Interviewer: The target is a bacterial DUF1795 domain-containing protein: MQRKKMFTKNKNKKAPLPGGTILLNKLFEMKLPPDWTDQSIYRFEGPEEDGIRHNIYLNIEHNVESGDIIEYAQKNMNAVAQELQGYEELKQGQVTLTNGIPAFEVVYKWCPVEDREVYQRVVYVLIRHTGYILTATFSKKSWKTYGPVVNKILMSFSVPRFGER

The starting binder is a nanobody, numbered sequentially along its chain: QVQLVESGGGLVQAGGSLRLSCAASGYTDNINYMGWFRQAPGKEREGVAAMNWEEGETLYADSVKGRFTISRDKGKNTVYLQMDSLKPEDTATYYCAALVLQPSVLYKQQWGQGTQVTVSS

Backbone model:
């Protein structure tokens, strides 16, 4: 028997608990009161190349006010540009993930120190009021050699119960 | 929410060495990069050495490469800058900096108060 969810995407339902934010992933879920915030940041590592270990960070923002992915991404991009020294945007645009999820991407470089550039590809996903930000980091060289592999990983991102029906 | 406290600055003759330390306290779980910037009078602040915290990769500006070494003690949340073969042009206020990951804003740069390094000829 399939359980049904309280949310709009026709999910399996669970007995609701009063007051709380549900954290859901492959491994666990936990109820948090409304005045608790999820501060989790996920980090995934790949192989080392050219002195840099490939990685992807996943940031999850709850209670995003905007329902528009472009507005959400632009606000975050502006904040990032203010914090990163030597920031230069190289491209941006809407993309569709492998499983049909709408997303927005930006590619930029910045300088942690003088004379050294770091390249980042960022993918934004907004589902209802939850924002997902995937950030991959490269050297100038590894951008060319490993960038396509990492892009395939980013494009495979999926959220449980997205499009469930 | 990260506090950064530098130490180890001072006056040294050209060719000498200094070691700077920076201890991070507070909410330190999500440090992305940690490193050192410097600012000489009348100049813009420049990043000279940095380490991506989890990956451990070190980065150096050309002006200090081969002379400065950044290292860390993760157990103490401390980063060090060993400065060898110092030149008068290395005279500056040195700032510890941490780039912290946050879920809602992605990055937030945190700064120490700075420590003076003066290299006399």
């Amino acid at each position: 028997m399939q359980r049904k969810k309280m949310f709009t995407k026709n999910k399996n339902k669970k007995a609701p608990l009063p007051g709380g934010t549900i954290l859901l992933n492959k491994l666990f879920e936990m109820k948090l009161p409304p005045d608790w915030t999820d501060q989790s940041i996920y980090r995934f590592e790949g192989p080392e190349e050219d002195g840099i270990r490939h990685n992807i960070y996943l940031n999850i923002e709850h209670n995003v006010e905007s329902g528009d992915i472009i507005e959400y991404a632009q606000k975050n991009m502006n904040a990032v540009a203010q914090e990163l020294q030597g920031y230069e945007e190289l491209k941006q645009g809407q993309v569709t993930l492998t499983n049909g999820i709408p997303a927005f991407e930006v590619v930029y470089k910045w300088c942690p120190v003088e004379d050294r550039e770091v390249y980042q590809r960022v993918v934004y996903v907004l589902i209802r009021h939850t924002g997902y930000i995937l950030t991959a980091t490269f050297s100038k060289k590894s951008w060319k050699t490993y960038g396509p592999v990492v892009n395939k990983i980013l494009m495979s991102f999926s959220v449980p119960r997205f499009g469930e029906r | 929410q990260v506090q950064l406290v530098e130490s180890g600055g001072g006056l040294v003759q050209a060719g000498g060495s200094l070691r700077l330390s920076c201890a991070a306290s507070g909410y330190t779980d999500n440090i992305n990069y940690m490193g050192w910037f410097r600012q000489a009078p009348g100049k813009e602040r420049e990043g000279v050495a940095a380490m991506n915290w989890e990956e451990g990769e070190t980065l150096y500006a050309d002006s200090v490469k081969g002379r400065f070494t950044i290292s860390r003690d993760k157990g103490k949340n401390t980063v060090y800058l060993q400065m060898d073969s110092l030149k008068p042009e290395d005279t500056a206020t040195y700032y510890c900096a941490a780039l912290v990951l946050q879920p809602s804003v992605l990055y937030k740069q945190q700064w120490g108060q700075g420590t003076q390094v003066t290299v006399s000829s």

How does it sit?

Designer: All structures and outcomes here are computed, not measured. The binder's CDR3 lies across the target's sheet and reaches a helix carrying V80 and E83. CDR2 meets target R43 and R53, while CDR1 and the framework touch the stretch from target W110 to D115.

Interviewer: What about A to L at position 50, E to Q at 54 and L to I at 59, all in CDR2?

Designer: That is predicted to impair binding severely, leaving no reliable pose. Binder A50 grazes target P112 and V113, L59 rests on them, and E54 touches target R43. Leucine may crowd position 50, though any of the three could be responsible.

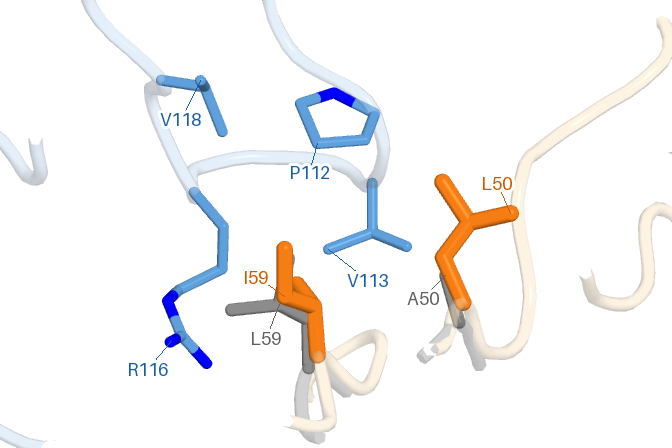
L to I at 59 and A to L at 50 near target P112 and V113, with old side chains gray, new ones orange and target residues blue. These views use one predicted model apiece and draw its polar contacts as dashes; the text goes by what most predictions agree on, which may be fewer bonds.

Interviewer: And L to R at position 106 with Y to L at 107?

Designer: These CDR3 mutations are expected to hurt badly, and the pose becomes uncertain. Binder L106 lies against target N59, V80 and I133, while Y107 covers target V80 and L84 and hydrogen-bonds to Q120. Arginine brings charge to a largely greasy patch, and leucine cannot make that bond.

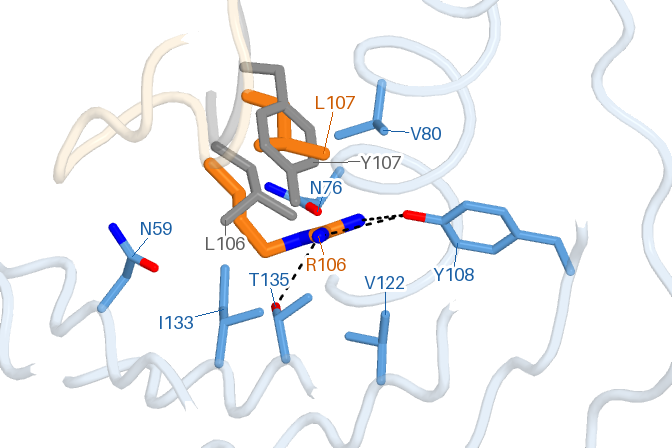
L to R at 106 and Y to L at 107, with target N59, V80 and I133.

Interviewer: Y to H at position 33, A to N at 50 and E to D at 55?

Designer: The mutant is predicted to impair binding greatly and has no dependable placement. Binder Y33 leans on target W110 and P112, and E55 forms a salt bridge with target R43. Histidine offers less surface, aspartate has less reach, and asparagine adds polarity beside target V113, so each might contribute.

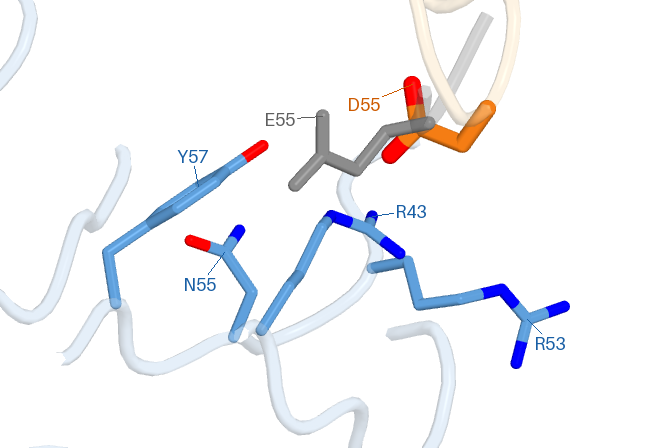
E to D at 55, overlaid on the parent's pose, with target R43, R53 and N55.

Interviewer: N to Q at position 32 and Q to R at 102?

Designer: The pair is expected to help, and becomes the parent. In CDR1, Q32 settles against target Y57, which the shorter asparagine only brushed. Binder R102 keeps the backbone hydrogen bond to target N59, while E55 loses some contact with target R43. Glutamine's reach may explain the gain, but neither mutation is tested alone.

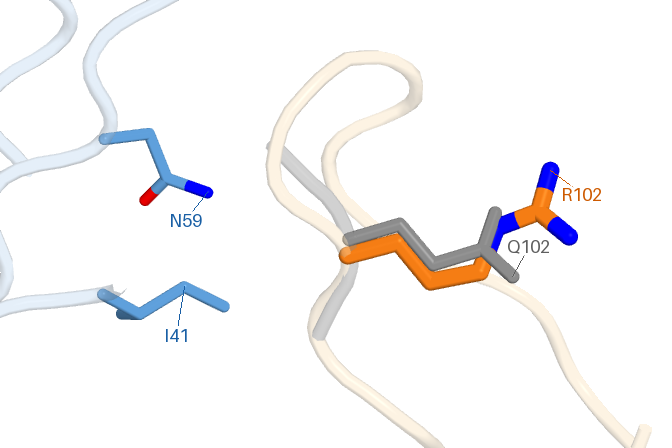
Q to R at 102, with target I41 and N59.

Interviewer: P to R at position 103 and L to D at 106?

Designer: Here binding is predicted to be heavily impaired, with no trustworthy pose. Binder P103 sits on target Q39 and I41 and may stiffen CDR3. Aspartate at 106 would put a charge where leucine meets target V80 and I133, which is probably costly.

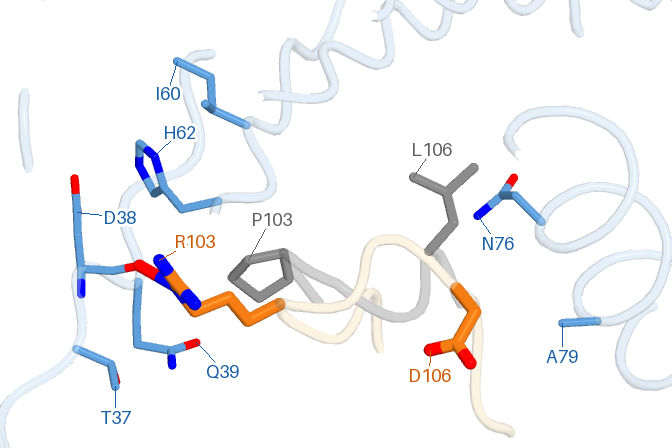
P to R at 103 and L to D at 106, with target Q39, I60 and N76.

Interviewer: L to V at position 99, L to A at 101 and Y to K at 107?

Designer: Expect these to hurt a great deal, as no clear pose survives. Binder L99 touches target L84 and W110, and L101 spans target I41, Y57 and N59. Shortening both while swapping the ring at 107 for a charge probably strips away nonpolar contact.

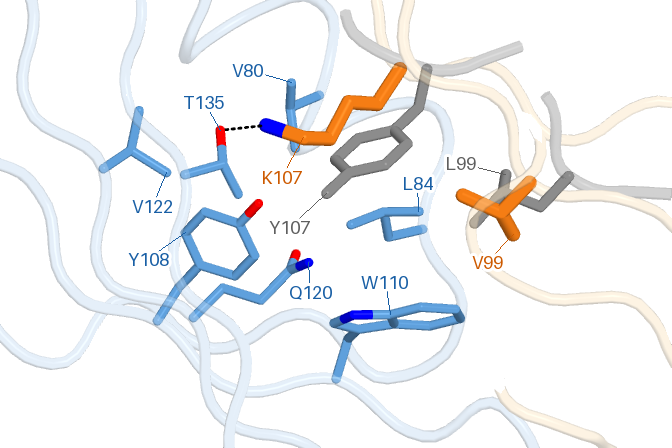
Y to K at 107 and L to V at 99, with target V80, L84 and W110.

Interviewer: Q to L at position 32 and P to M at 103?

Designer: They are predicted to impair binding sharply, leaving the placement unresolved. Leucine removes the binder's amide beside target Y57, and methionine may loosen the loop over target Q39 and I41. Being hydrophobic does not seem to be enough.

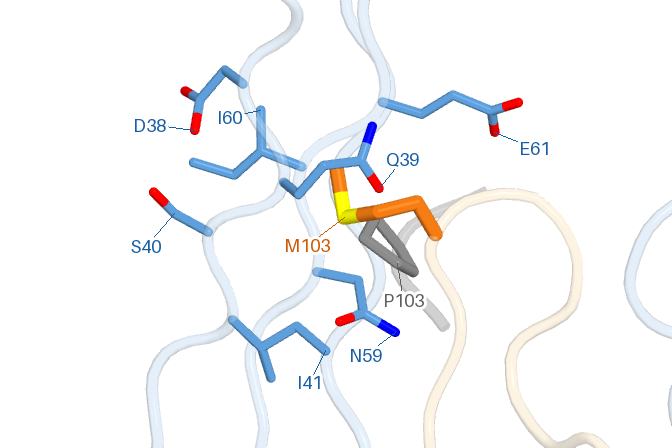
P to M at 103, with target Q39, I41 and N59.

Interviewer: Q back to N at position 32, E to F at 54 and R to T at 102?

Designer: This mutant is expected to hurt considerably, although it holds a pose. Binder N32 hydrogen-bonds to target Y57 instead of resting against it, F54 still touches target R43, and T102 retains the backbone bond to target N59. Those contacts don't explain so large a drop.

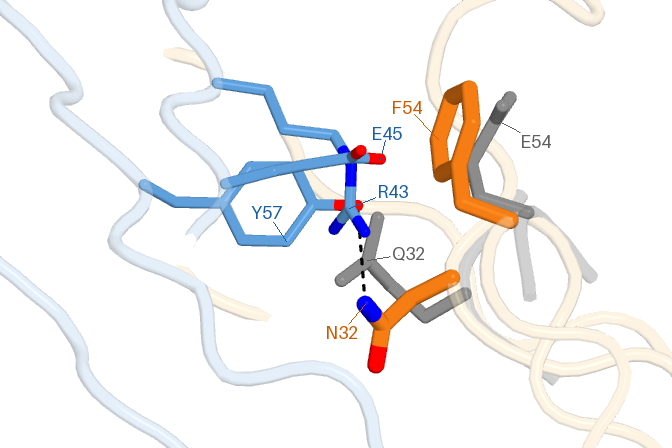
E to F at 54 and Q to N at 32, with target R43, E45 and Y57.

Interviewer: E to Q at position 55, R to F at 102 and L to Y at 106?

Designer: Together they are predicted to improve binding, giving a new parent. Binder Y106 keeps leucine's contacts, reaches target N76 and hydrogen-bonds to T135, so a ring with a polar tip seems to suit this mixed surface. Binder Q55 bonds to the backbone of target R53, and E54 takes over the salt bridge with R43. Binder F102 keeps its backbone bond to target N59, and P103 adds another. The credit can't be divided.

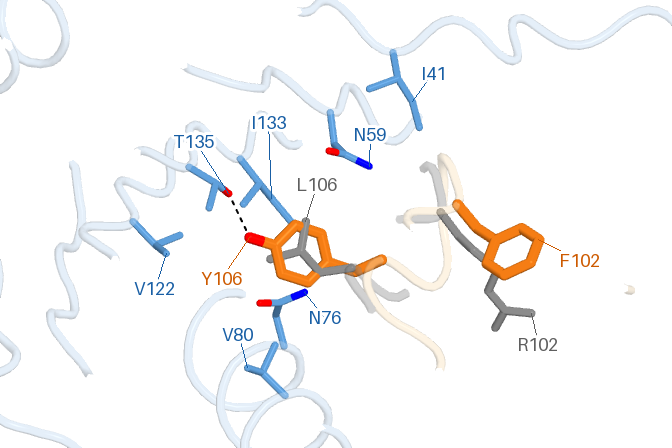
L to Y at 106 and R to F at 102, with target N59, N76, V80 and T135.

Interviewer: L to N at position 101, Y to V at 106 and Y to D at 107?

Designer: That combination is expected to hurt severely, with no credible pose. It removes the binder's two rings from target V80 and the hydroxyls that bond to target T135 and Q120. Asparagine is also probably a poor partner for target I41.

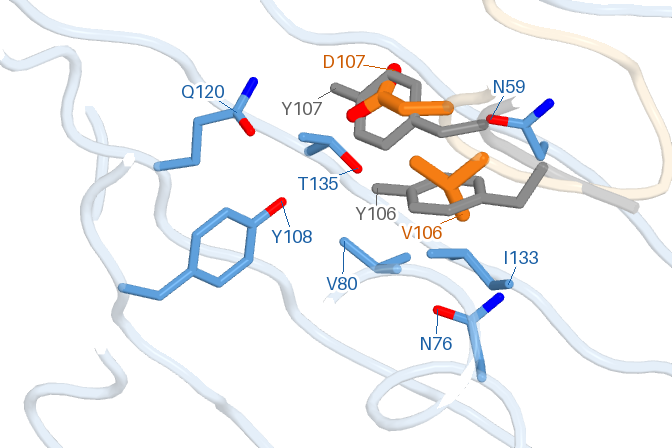
Y to V at 106 and Y to D at 107, with target V80, Q120 and T135.

Interviewer: L to N at position 99 and P to I at 103?

Designer: Binding is predicted to be greatly impaired, and the pose is in doubt. Asparagine puts a polar group against target L84 and W110. Isoleucine lacks proline's constraint, which may position the binder's backbone for its bond to target N59.

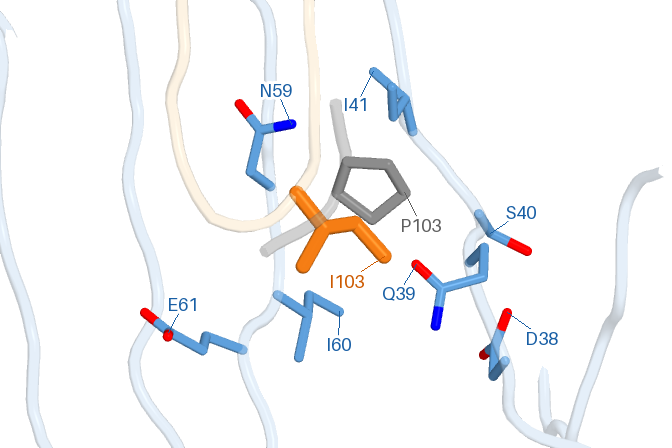
P to I at 103, with target Q39, I41 and N59.

Interviewer: Y to R at position 33 and Y to W at 107?

Designer: Again the mutations are expected to hurt badly, and no firm placement emerges. Arginine replaces the binder's ring against target W110 and P112. Tryptophan stays aromatic, but is bulkier and lacks the hydroxyl for target Q120. Either could be the cause.

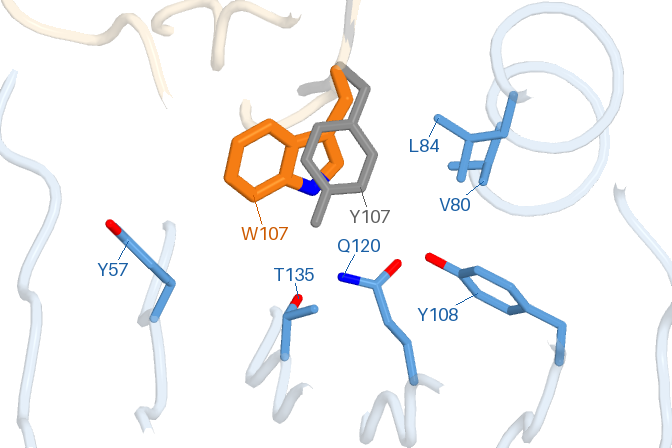
Y to W at 107, overlaid on the parent's pose, with target V80, L84 and Q120.

Interviewer: N to R at position 52, E to I at 54 and Q back to E at 55?

Designer: This set is predicted to improve binding and is carried forward. Binder N52 had no lasting contact, whereas the longer R52 lies against target I52 and bonds to the backbone of target R53. Binder I54 touches target R43, while E55 reclaims the salt bridge and its bond to target N55. Binder E57 also gains a bond to the R53 backbone, and Q32 one to target Y57. The wider network plausibly accounts for the gain.

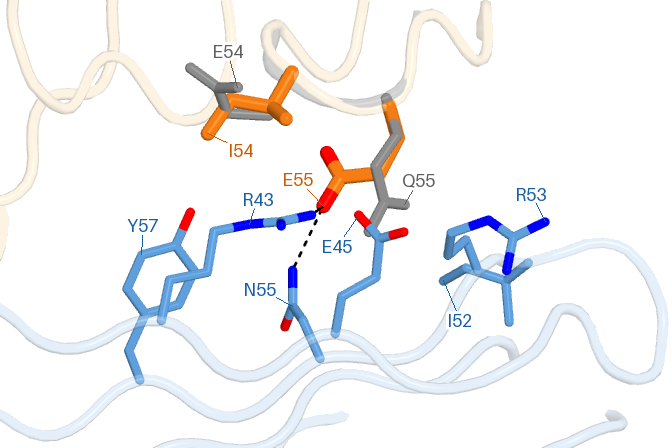
Q to E at 55 and E to I at 54, with target R43, R53 and N55.

Interviewer: I to F at position 54, Y to P at 106 and Y to F at 107?

Designer: These are expected to hurt substantially, though a pose remains. Binder P106 keeps only target V80, and F107 loses target L84 and the hydrogen bond to Q120. Binder F54 still touches target R43, but E55 loses its salt bridge and sits near the like-charged target E45. These losses probably add up.

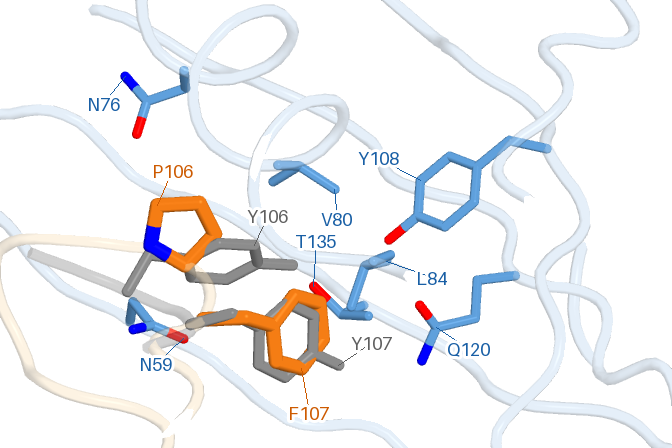
Y to F at 107 and Y to P at 106, with target V80, L84, Q120 and T135.

Interviewer: A to V at position 50, L to E at 99 and Y to F at 107?

Designer: They are predicted to impair binding drastically, with no convincing pose. Glutamate brings charge to target L84 and W110, phenylalanine cannot hydrogen-bond to target Q120, and valine may crowd target P112 and V113.

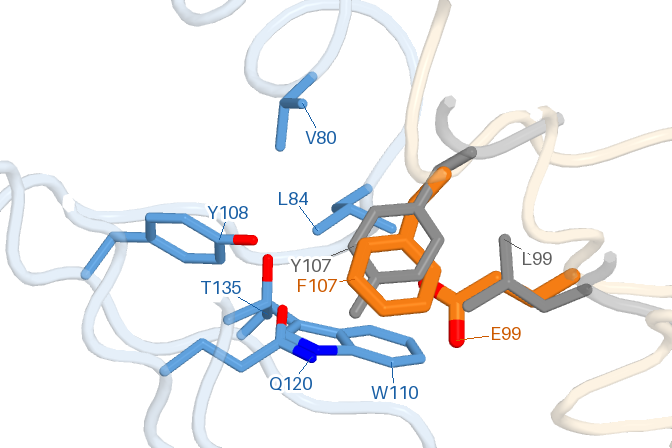
Y to F at 107 and L to E at 99, with target L84, W110 and Q120.

Interviewer: Which design comes out best?

Designer: The one with Q32, R52, I54, F102 and Y106, predicted to bind far better than the start, with a confidently modelled interface: QVQLVESGGGLVQAGGSLRLSCAASGYTDNIQYMGWFRQAPGKEREGVAAMRWIEGETLYADSVKGRFTISRDKGKNTVYLQMDSLKPEDTATYYCAALVLFPSVYYKQQWGQGTQVTVSS

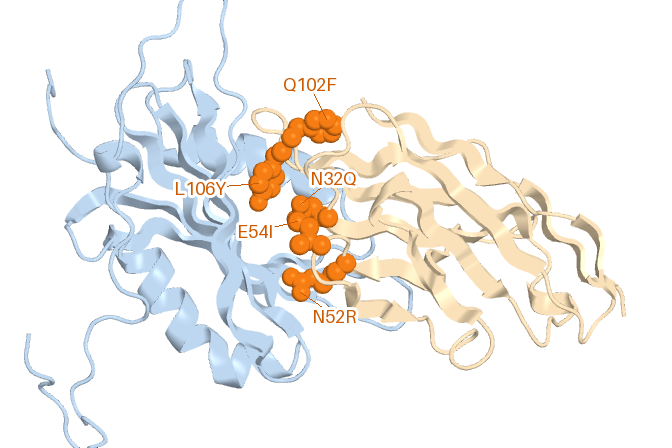
The final complex, with the target pale blue, the binder pale orange and side chains that differ from the start as orange spheres.

Interviewer: What does this target want from a binder?

Designer: The predictions favor leucines at binder positions 99 and 101, covering target L84, W110 and I41, and proline at 103 beside backbone bonds to target N59. They favor tyrosines at 106 and 107, with rings on target V80 and hydroxyls reaching T135 and Q120. In CDR1, binder Y33 rests on target W110 and P112, and Q32 meets Y57. In CDR2, they favor an acid at 54 or 55 for target R43, and an arginine at 52 reaching the backbone of target R53.

They disfavor charged or smaller side chains at 99, 101, 106 and 107, losing P103, and enlarging A50. Since the mutations always come in groups, these preferences are inferences.